# A nanobody against the helical face of a bacterial DUF1330 protein

The nanobody covered a largely helical surface of its target, a bacterial DUF1330 domain-containing protein. Two stretches far apart in the target's sequence formed this surface, presenting nonpolar side chains among acidic and basic ones.

Target sequence: MSVYSITSINVKDWDAYNEYMKLVPPIIKKFGGRYIVRGGKIHSDTTTWQPNRVVILEFPTIEQMKEFRESEEYKPVAAIRQGASTSESFVVEGFDQN

Starting nanobody: QVQLVESGGGMVQPGGSLRLSCAASGFTFSDYVMSWVRRAPGKGPEWVSTILVKKGIGYYADSVKGRFTISRDNAKNTLYLQMNSLKPEDTALYYCARLLLETDKSGRGFYWGQGTQVTVSS

Structure prediction before any mutation:
């Protein structure tokens, strides 16, 4: 069952965040992940919630997403993101129409 | 060819200090984010610290924050880790790591040296 990591991000330090953005894609790919949304234009209609930047990652399984998040390769890269930004995230299972 | 050679390890009592060095060659050192990783006996690798390219900002694992300081000298192609207030749980083989913008031939995101042993015991 595919899973989706949905993250809302406020970038504090764009220089550091740009270094993170260069480093992370090959690690995501190694663990079978792909970007669904990577900071695309937000079409907010009428809500009080006004996110600045949204990233959505898809992984083929929850296990692969956990392997990515716990990997020693990702930890130093994640630390750059954590120092450069604040974020809130959740993971949700996809809908499979067979 | 990329080479990373760690040094400065040794035996020290709890509360002591060591400074690790990593001599880098075979690549433009100043272009790469660099990290320290350690492997304790019977355990897998553990990320310790990372230093950015442009601002030289250091990031640290919670277990070493406030005790360790990562730094770099781009003119000497050298990465450093100052380790203060050492604890027995810091005993490990310490590796200098270069983060890659793309995976190498083996699919790895890091390139590591041979390591330098740090032993903290009373």
């Amino acid at each position: 069952m595919s899973v989706y990591s949905i993250t809302s991000i406020n970038v504090k330090d764009w220089d550091a965040y740009n270094e993170y953005m260069k480093l992370v894609p090959p690690i995501i790919k190694k663990f079978g992940g792909r970007y669904i949304v990577r900071g695309g234009k937000i079409h907010s209609d009428t809500t009080t919630w006004q996110p600045n930047r949204v990233v959505i990652l898809e992984f083929p399984t929850i296990e692969q997403m956990k392997e990515f998040r716990e990997s020693e390769e990702y930890k130093p890269v994640a630390a750059i993101r954590q120092g450069a930004s604040t974020s809130e995230s959740f993971v949700v299972e996809g809908f499979d129409q067979n | 060819q990329v080479q990373l050679v760690e040094s400065g390890g040794g035996m020290v009592q709890p509360g002591g200090s060591l400074r690790l060095s990593c001599a880098a060659s075979g690549f433009t050192f100043s272009d790469y984010v660099m990290s320290w990783v350690r492997r304790a006996p019977g355990k897998g690798p553990e990320w310790v610290s990372t230093i950015l390219v442009k601002k030289g900002i250091g990031y640290y694992a919670d277990s070493v924050k406030g005790r360790f300081t990562i730094s770099r000298d781009n003119a000497k192609n050298t990465l450093y880790l100052q380790m203060n207030s050492l604890k027995p749980e810091d005993t490990a083989l310490y590796y200098c790591a270069r983060l890659l913008l793309e995976t190498d031939k083996s699919g790895r995101g890091f390139y590591w040296g041979q390591g330098t042993q740090v032993t903290v015991s009373s």

All structures and effects on binding described here came from computation, and none from experiment. Each step was compared with the working design, the best variant up to that point. Residues are numbered sequentially along each chain, without an antibody numbering scheme.

## CDR2 and the acidic patch

The first step combined T50W, V53K and I57A in CDR2, and predicted affinity was far lower. In the starting nanobody, Thr50 had grazed the target's Pro76 and Ile80, the Val53 backbone had hydrogen-bonded to target Glu19, and Ile57 had just reached target Asp13. The variant could not be placed reliably on the target. Tryptophan may have been too bulky, but its effect could not be separated from the others.

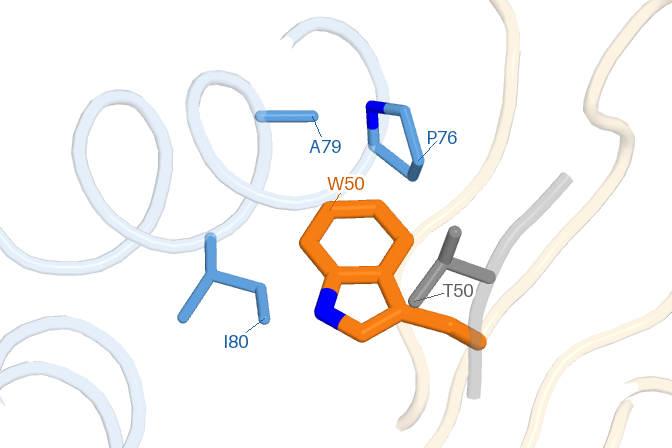
T50W near target Pro76, Ala79 and Ile80, with the old side chain in gray, the new one in orange and target residues in blue. Dashes in these pictures mark polar contacts in a single prediction; a bond that most other predictions lack is treated as absent in the text.

K55V, also in CDR2, was predicted to be deleterious. Lys55 had formed salt bridges with the target's Asp13 and Asp15, whereas valine merely rested against Asp15. Elsewhere, binder Tyr59 lost contact with target Gly83, and binder Leu99 with target Pro76. Removing a positive charge from beside two carboxylates plausibly contributed to the decline.

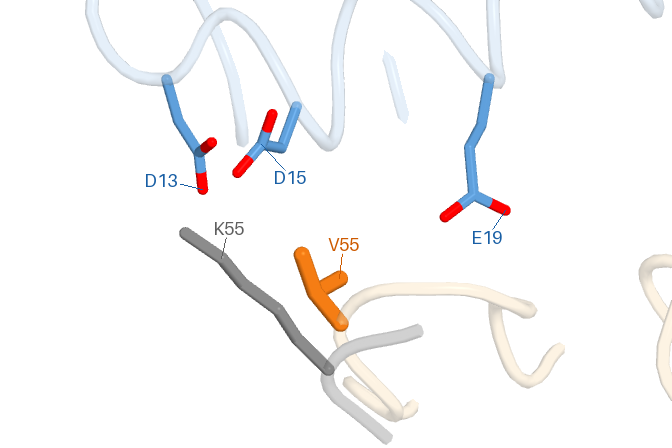
K55V beside the target's Asp13, Asp15 and Glu19.

A variant carrying K54Y and K55Y in CDR2 and L101R in CDR3 underperformed in silico. Lys54 had lain at the margin of target Glu19, and Leu101 had brushed the target's Lys22, Leu23 and Pro26. No dependable model of the new complex emerged, although tyrosine could not have reproduced the salt bridges of Lys55. The starting sequence remained the working design.

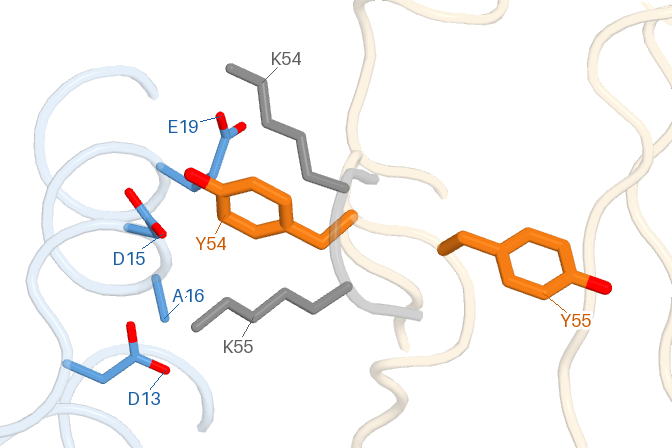
K55Y and K54Y with target Asp13, Asp15, Ala16 and Glu19.

## CDR3 and CDR2 along the helix bearing Lys22

L101T, in CDR3, was predicted to bind better and became the working design. Where leucine had made only glancing contacts, the smaller threonine settled against target Lys22. In CDR2, Lys54 gained a salt bridge to target Asp15, while Tyr59 lost its contact with target Gly83. A short, polar side chain may have suited the neighborhood of the lysine, and the distant changes suggested a small shift in how the nanobody sat.

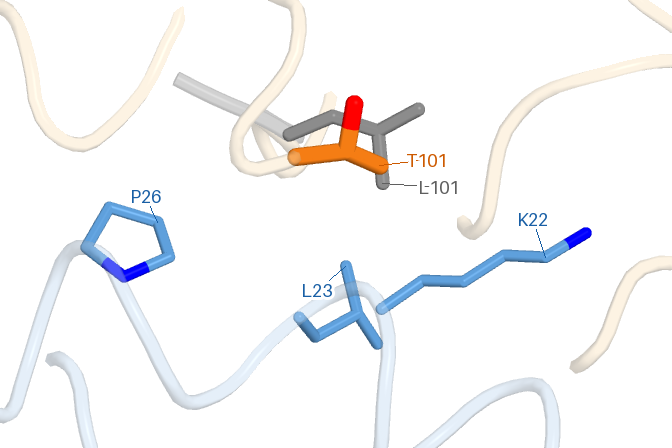
L101T next to the target's Lys22, Leu23 and Pro26.

Together, L52K, Y59A and E102V were predicted to be severely damaging. Leu52 in CDR2 had spanned both stretches of the target, touching Ala16, Glu19 and Ile80, and Tyr59 had covered target Ala79 and Ile80. Glu102 in CDR3 had shared a main-chain hydrogen bond with target Lys22 and leaned on Pro25. The variant's position was uncertain, but a charge at 52 and a truncation at 59 could both have disrupted nonpolar packing.

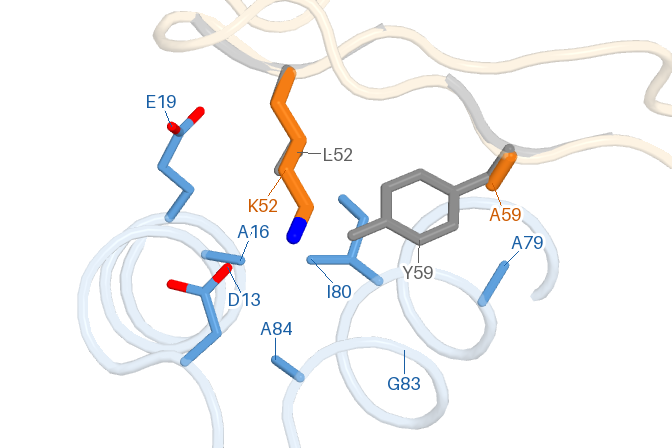
L52K and Y59A laid onto the earlier design's pose, with target residues including Ala16, Glu19, Ala79 and Ile80.

The CDR3 mutation L99D was predicted to be neutral and was not retained. Leucine had lain against the target's Leu23 and Pro76, while aspartate scarcely reached Leu23. The binder's neighboring Leu100 took up both contacts, which may explain why a charge was tolerated near this nonpolar patch. Binder Thr50 also lost its packing against target Pro76, and binder Glu102 its contacts with target Lys22 and Pro25.

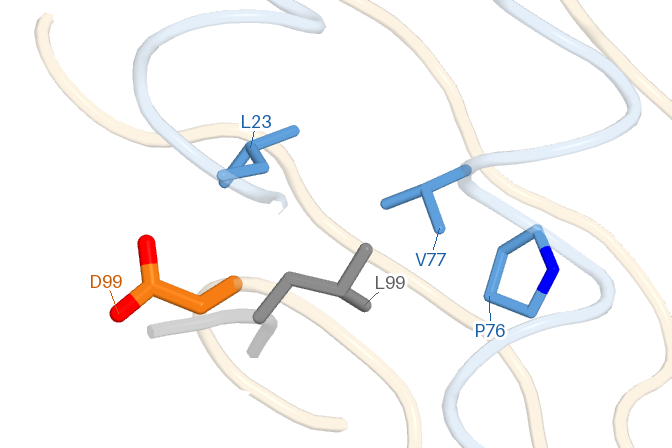
L99D facing target Leu23, Pro76 and Val77.

## The surface between Glu19 and Ile80

With V53T, K55N and Y59V in CDR2, predicted affinity was essentially unchanged, and the working design stood. Thr53 kept the backbone hydrogen bond to target Glu19 and added a further hydrogen bond and packing there. Asn55 gave up the salt bridges to target Asp13 and Asp15, and binder Lys54 stopped packing against Asp15. Val59 still reached target Ala79 and Ile80. Gains at Glu19 may have offset the losses at the aspartates.

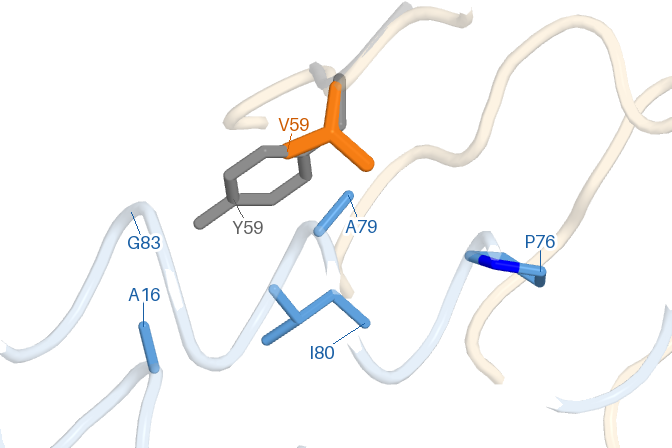
Y59V among target Ala16, Pro76, Ala79, Ile80 and Gly83.

The next step joined V33Y, K54T and Y59V, and it underperformed by a wide margin in silico. Val33 in CDR1 had sat against target Leu23, and Lys54 had paired with target Asp15 while its backbone bonded to Glu19. The new contacts could not be established. Because Y59V had just appeared in a tolerated combination, crowding by Tyr33 or loss of the Lys54 charge seemed the likelier cause.

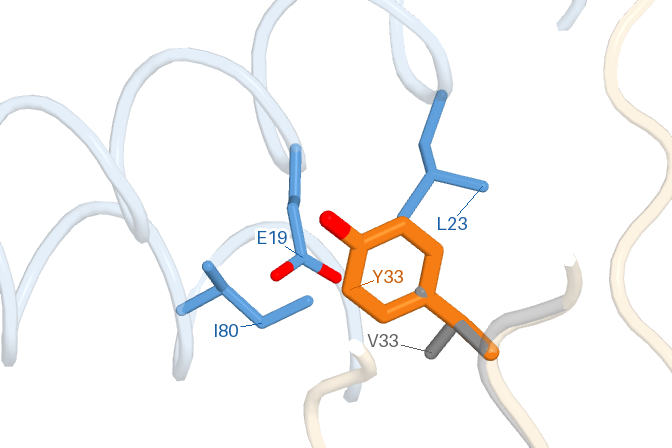
V33Y superimposed on the earlier design's pose, near target Glu19, Leu23 and Ile80.

Y59E alone was predicted to be tolerated, though it was not carried forward. Glutamate kept the contact with target Ala79 but lost that with Ile80, and binder Phe110 gained one with target Pro76. An aromatic ring thus appeared dispensable at position 59, perhaps because the methylene groups of glutamate could still meet the alanine.

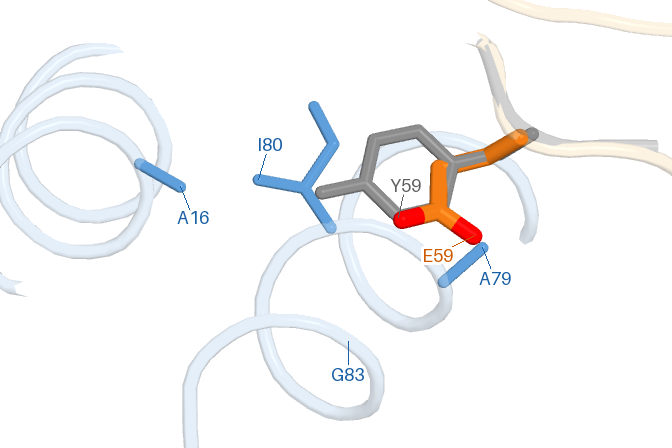
Y59E with the target's Ala16, Ala79, Ile80 and Gly83.

Combining L52K, T101W and F110N gave a much lower predicted affinity. The mutations replaced the side chains that had met the target's Ala16, Glu19 and Ile80 (Leu52), Lys22 (Thr101) and Glu73 (Phe110, in CDR3). No convincing bound arrangement was found. This second large decline involving Lys52 was consistent with a cost for burying a charge, though neither step isolated it.

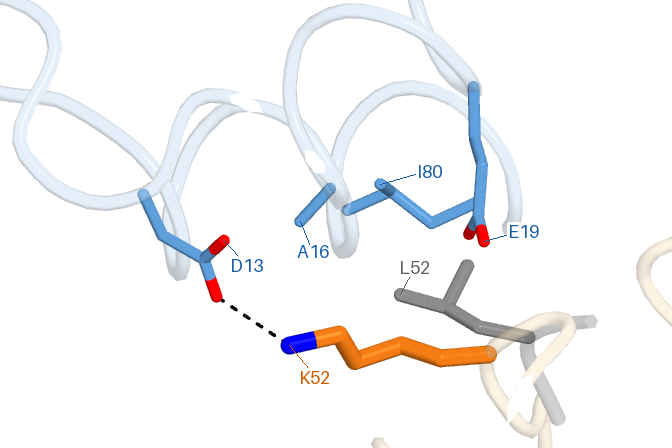
L52K amid target Asp13, Ala16, Glu19 and Ile80.

## The charged rim

The set K55R, L100A and G109V outperformed the working design in silico, and all three mutations were carried forward. Arg55 kept the salt bridge to target Asp13 but not to Asp15, and Ala100, like the leucine before it, only skimmed the target. Gly109 in CDR3 had made no lasting contact, whereas valine lay against the target's Ile27, Lys30 and Glu73. Binder Glu102 also gained a salt bridge to target Arg38. The added packing was a plausible contributor, but no single mutation could be credited.

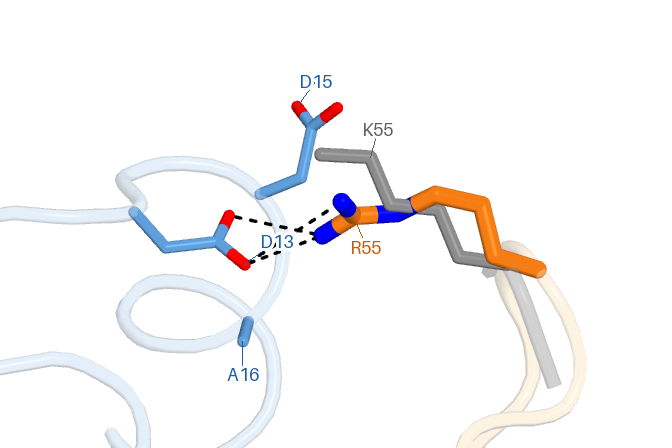
K55R beside target Asp13, Asp15 and Ala16.

## The nonpolar patch around Pro76 and Ile80

A variant with T50S, L52V and R108F was predicted to bind far worse. Ser50 retained little of threonine's packing against target Pro76, and Val52 reached target Glu19 and Ile80 but no longer Ala16. In CDR3, Phe108 lay against the target's Pro26, Ile27 and Glu73, where arginine had only grazed Pro26. Shortening two CDR2 side chains may have loosened the center of the interface, and the new CDR3 contacts did not rescue the variant.

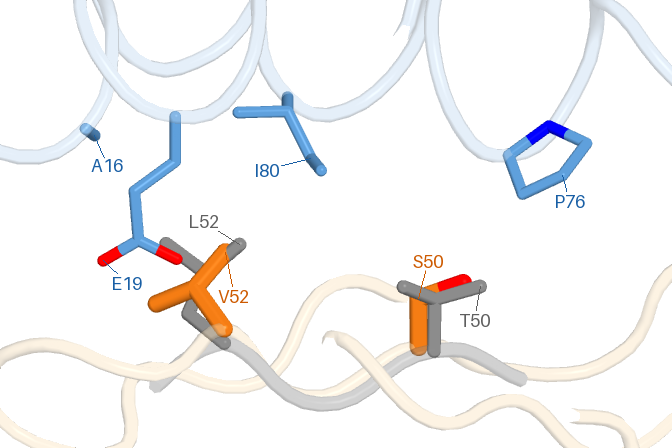
L52V and T50S with target Ala16, Glu19, Pro76 and Ile80.

S35G, T50V and L52Y were together predicted to be strongly deleterious. Gly35 in CDR1 lost serine's faint contact with target Pro76, while Val50 still rested on that proline. Tyr52 hydrogen-bonded to the Pro76 backbone and touched target Ile80, but left Ala16 and Glu19. Among other binder residues, framework Trp47 shifted from target Lys75 toward Glu72, Tyr59 moved from target Ile80 to Pro76, and Lys54 lost its salt bridge to target Asp15. The larger ring may have displaced CDR2, although the other mutations could have contributed.

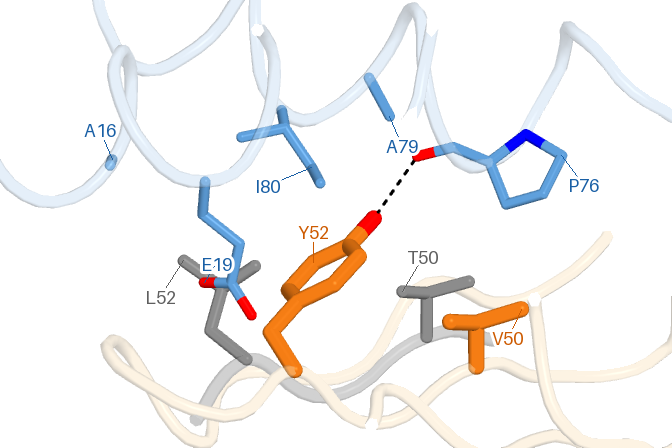
L52Y and T50V among target Ala16, Glu19, Pro76, Ala79 and Ile80.

Predicted affinity was lower with Y59T alone. Threonine hardly reached target Ala79 and missed Ile80, and binder Thr50 lost its packing against target Pro76. Valine and glutamate had both preserved the Ala79 contact in tolerated variants, so covering that alanine may have been the main role of position 59.

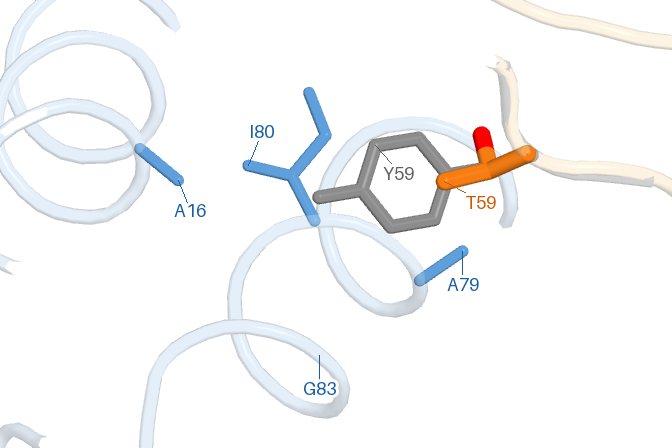
Y59T near the target's Ala16, Ala79, Ile80 and Gly83.

## Contacts around Glu73 and Leu23

F110Y, in CDR3, was predicted to be neutral and was not adopted. Both rings rested against target Glu73, and the added hydroxyl made no new hydrogen bond to the target.

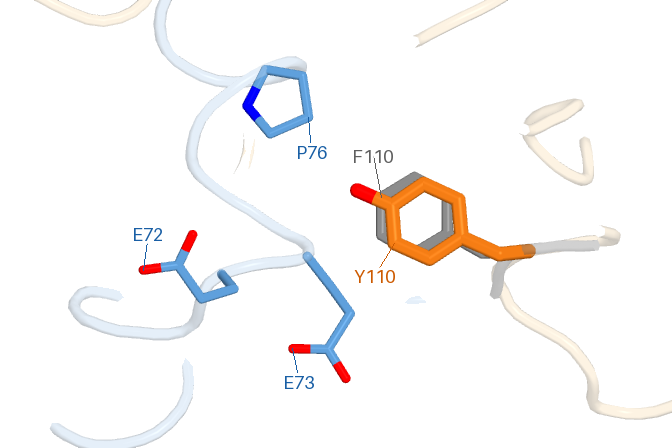
F110Y beside target Glu72, Glu73 and Pro76.

The CDR3 combination of L99F, T101S and E102S performed about as well as the working design in silico and did not replace it. Phe99 kept the contact with target Leu23 and extended to Pro76 and Val77. Neither serine engaged the target steadily, so their predecessors' contacts with Lys22, Pro25 and Arg38 disappeared. Broader nonpolar packing may have balanced these losses.

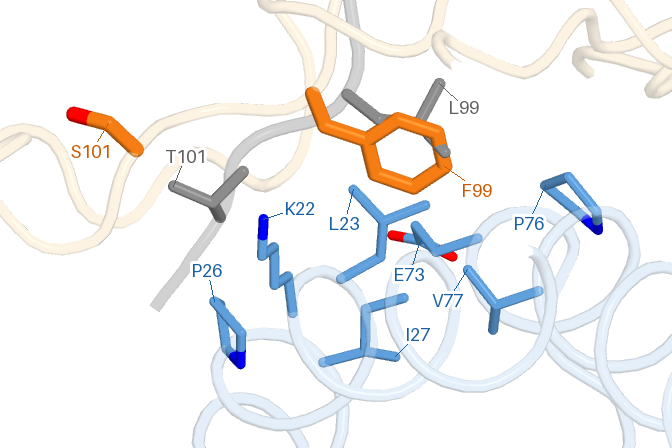
L99F and T101S with target residues including Lys22, Leu23, Pro76 and Val77.

F110V left predicted affinity about the same, and the working design was kept. Valine made only marginal contact with target Glu73, against which phenylalanine had packed. Taken with the tyrosine variant, this suggested that position 110 contributed little.

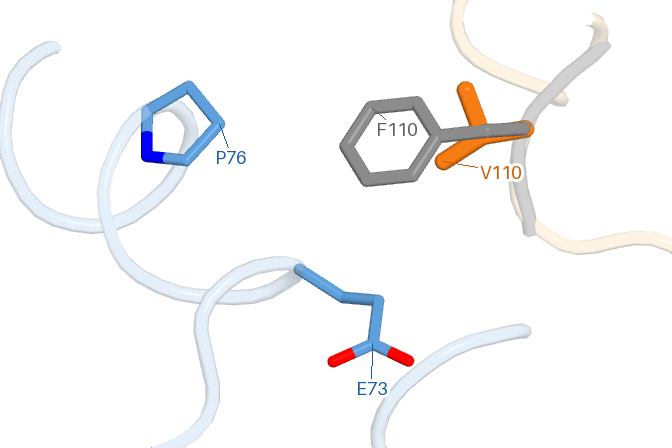
F110V next to target Glu73 and Pro76.

A step combining L52H, Y59F and V109E was predicted to be highly damaging. Leu52 had bridged the target's Ala16, Glu19 and Ile80, Tyr59 had covered Ala79 and Ile80, and Val109 had met Ile27, Lys30 and Glu73. The modelled complex was too uncertain to show what replaced these contacts. Y59F removed only a hydroxyl, so a polar ring at 52 or a carboxylate near target Ile27 and Glu73 offered more plausible explanations.

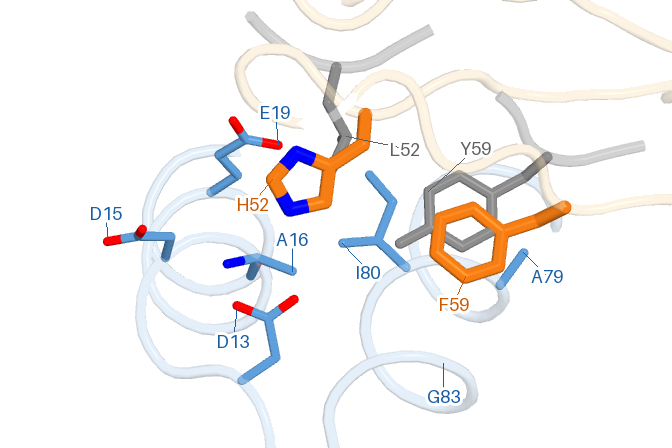
L52H and Y59F with target residues including Ala16, Glu19, Ala79 and Ile80.

## The interface as a whole

The best design overall carried K55R, L100A, L101T and G109V. It was predicted to bind far better than the starting nanobody, and its interface was modelled with confidence.

Final sequence: QVQLVESGGGMVQPGGSLRLSCAASGFTFSDYVMSWVRRAPGKGPEWVSTILVKRGIGYYADSVKGRFTISRDNAKNTLYLQMNSLKPEDTALYYCARLATETDKSGRVFYWGQGTQVTVSS

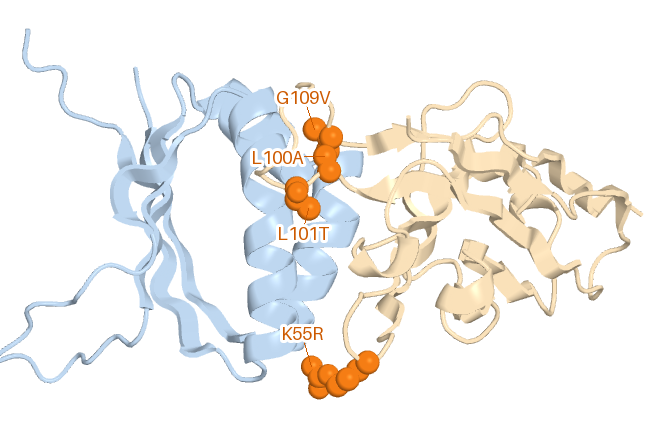
The final complex, with the target in pale blue, the binder in pale orange and side chains that differ from the start as orange spheres.

The predictions favored a closely fitted, largely nonpolar center. Binder Leu52 bridged target Ala16, Glu19 and Ile80, Thr50 met target Pro76, and Val33 met target Leu23. Every variant altering one of these positions fared far worse, although none altered it alone. Framework Trp47, which was never mutated, covered target Lys75, Pro76 and Ala79. Position 59 appeared to need a side chain able to pack against target Ala79, whether aromatic or not.

Around this center, the models favored basic residues at binder positions 54 and 55, facing target Asp15 and Asp13, with CDR2 backbone hydrogen bonds to Glu19. In CDR3 they preferred threonine to leucine at 101, against target Lys22, and valine at 109 belonged to a beneficial combination. Positions 99 and 110 accepted quite different side chains. On these predictions, the changes to avoid were resizing or charging the central residues, particularly Leu52, losing contact with target Ala79, and removing positive charge from the binder opposite the aspartates without adding contacts in its place.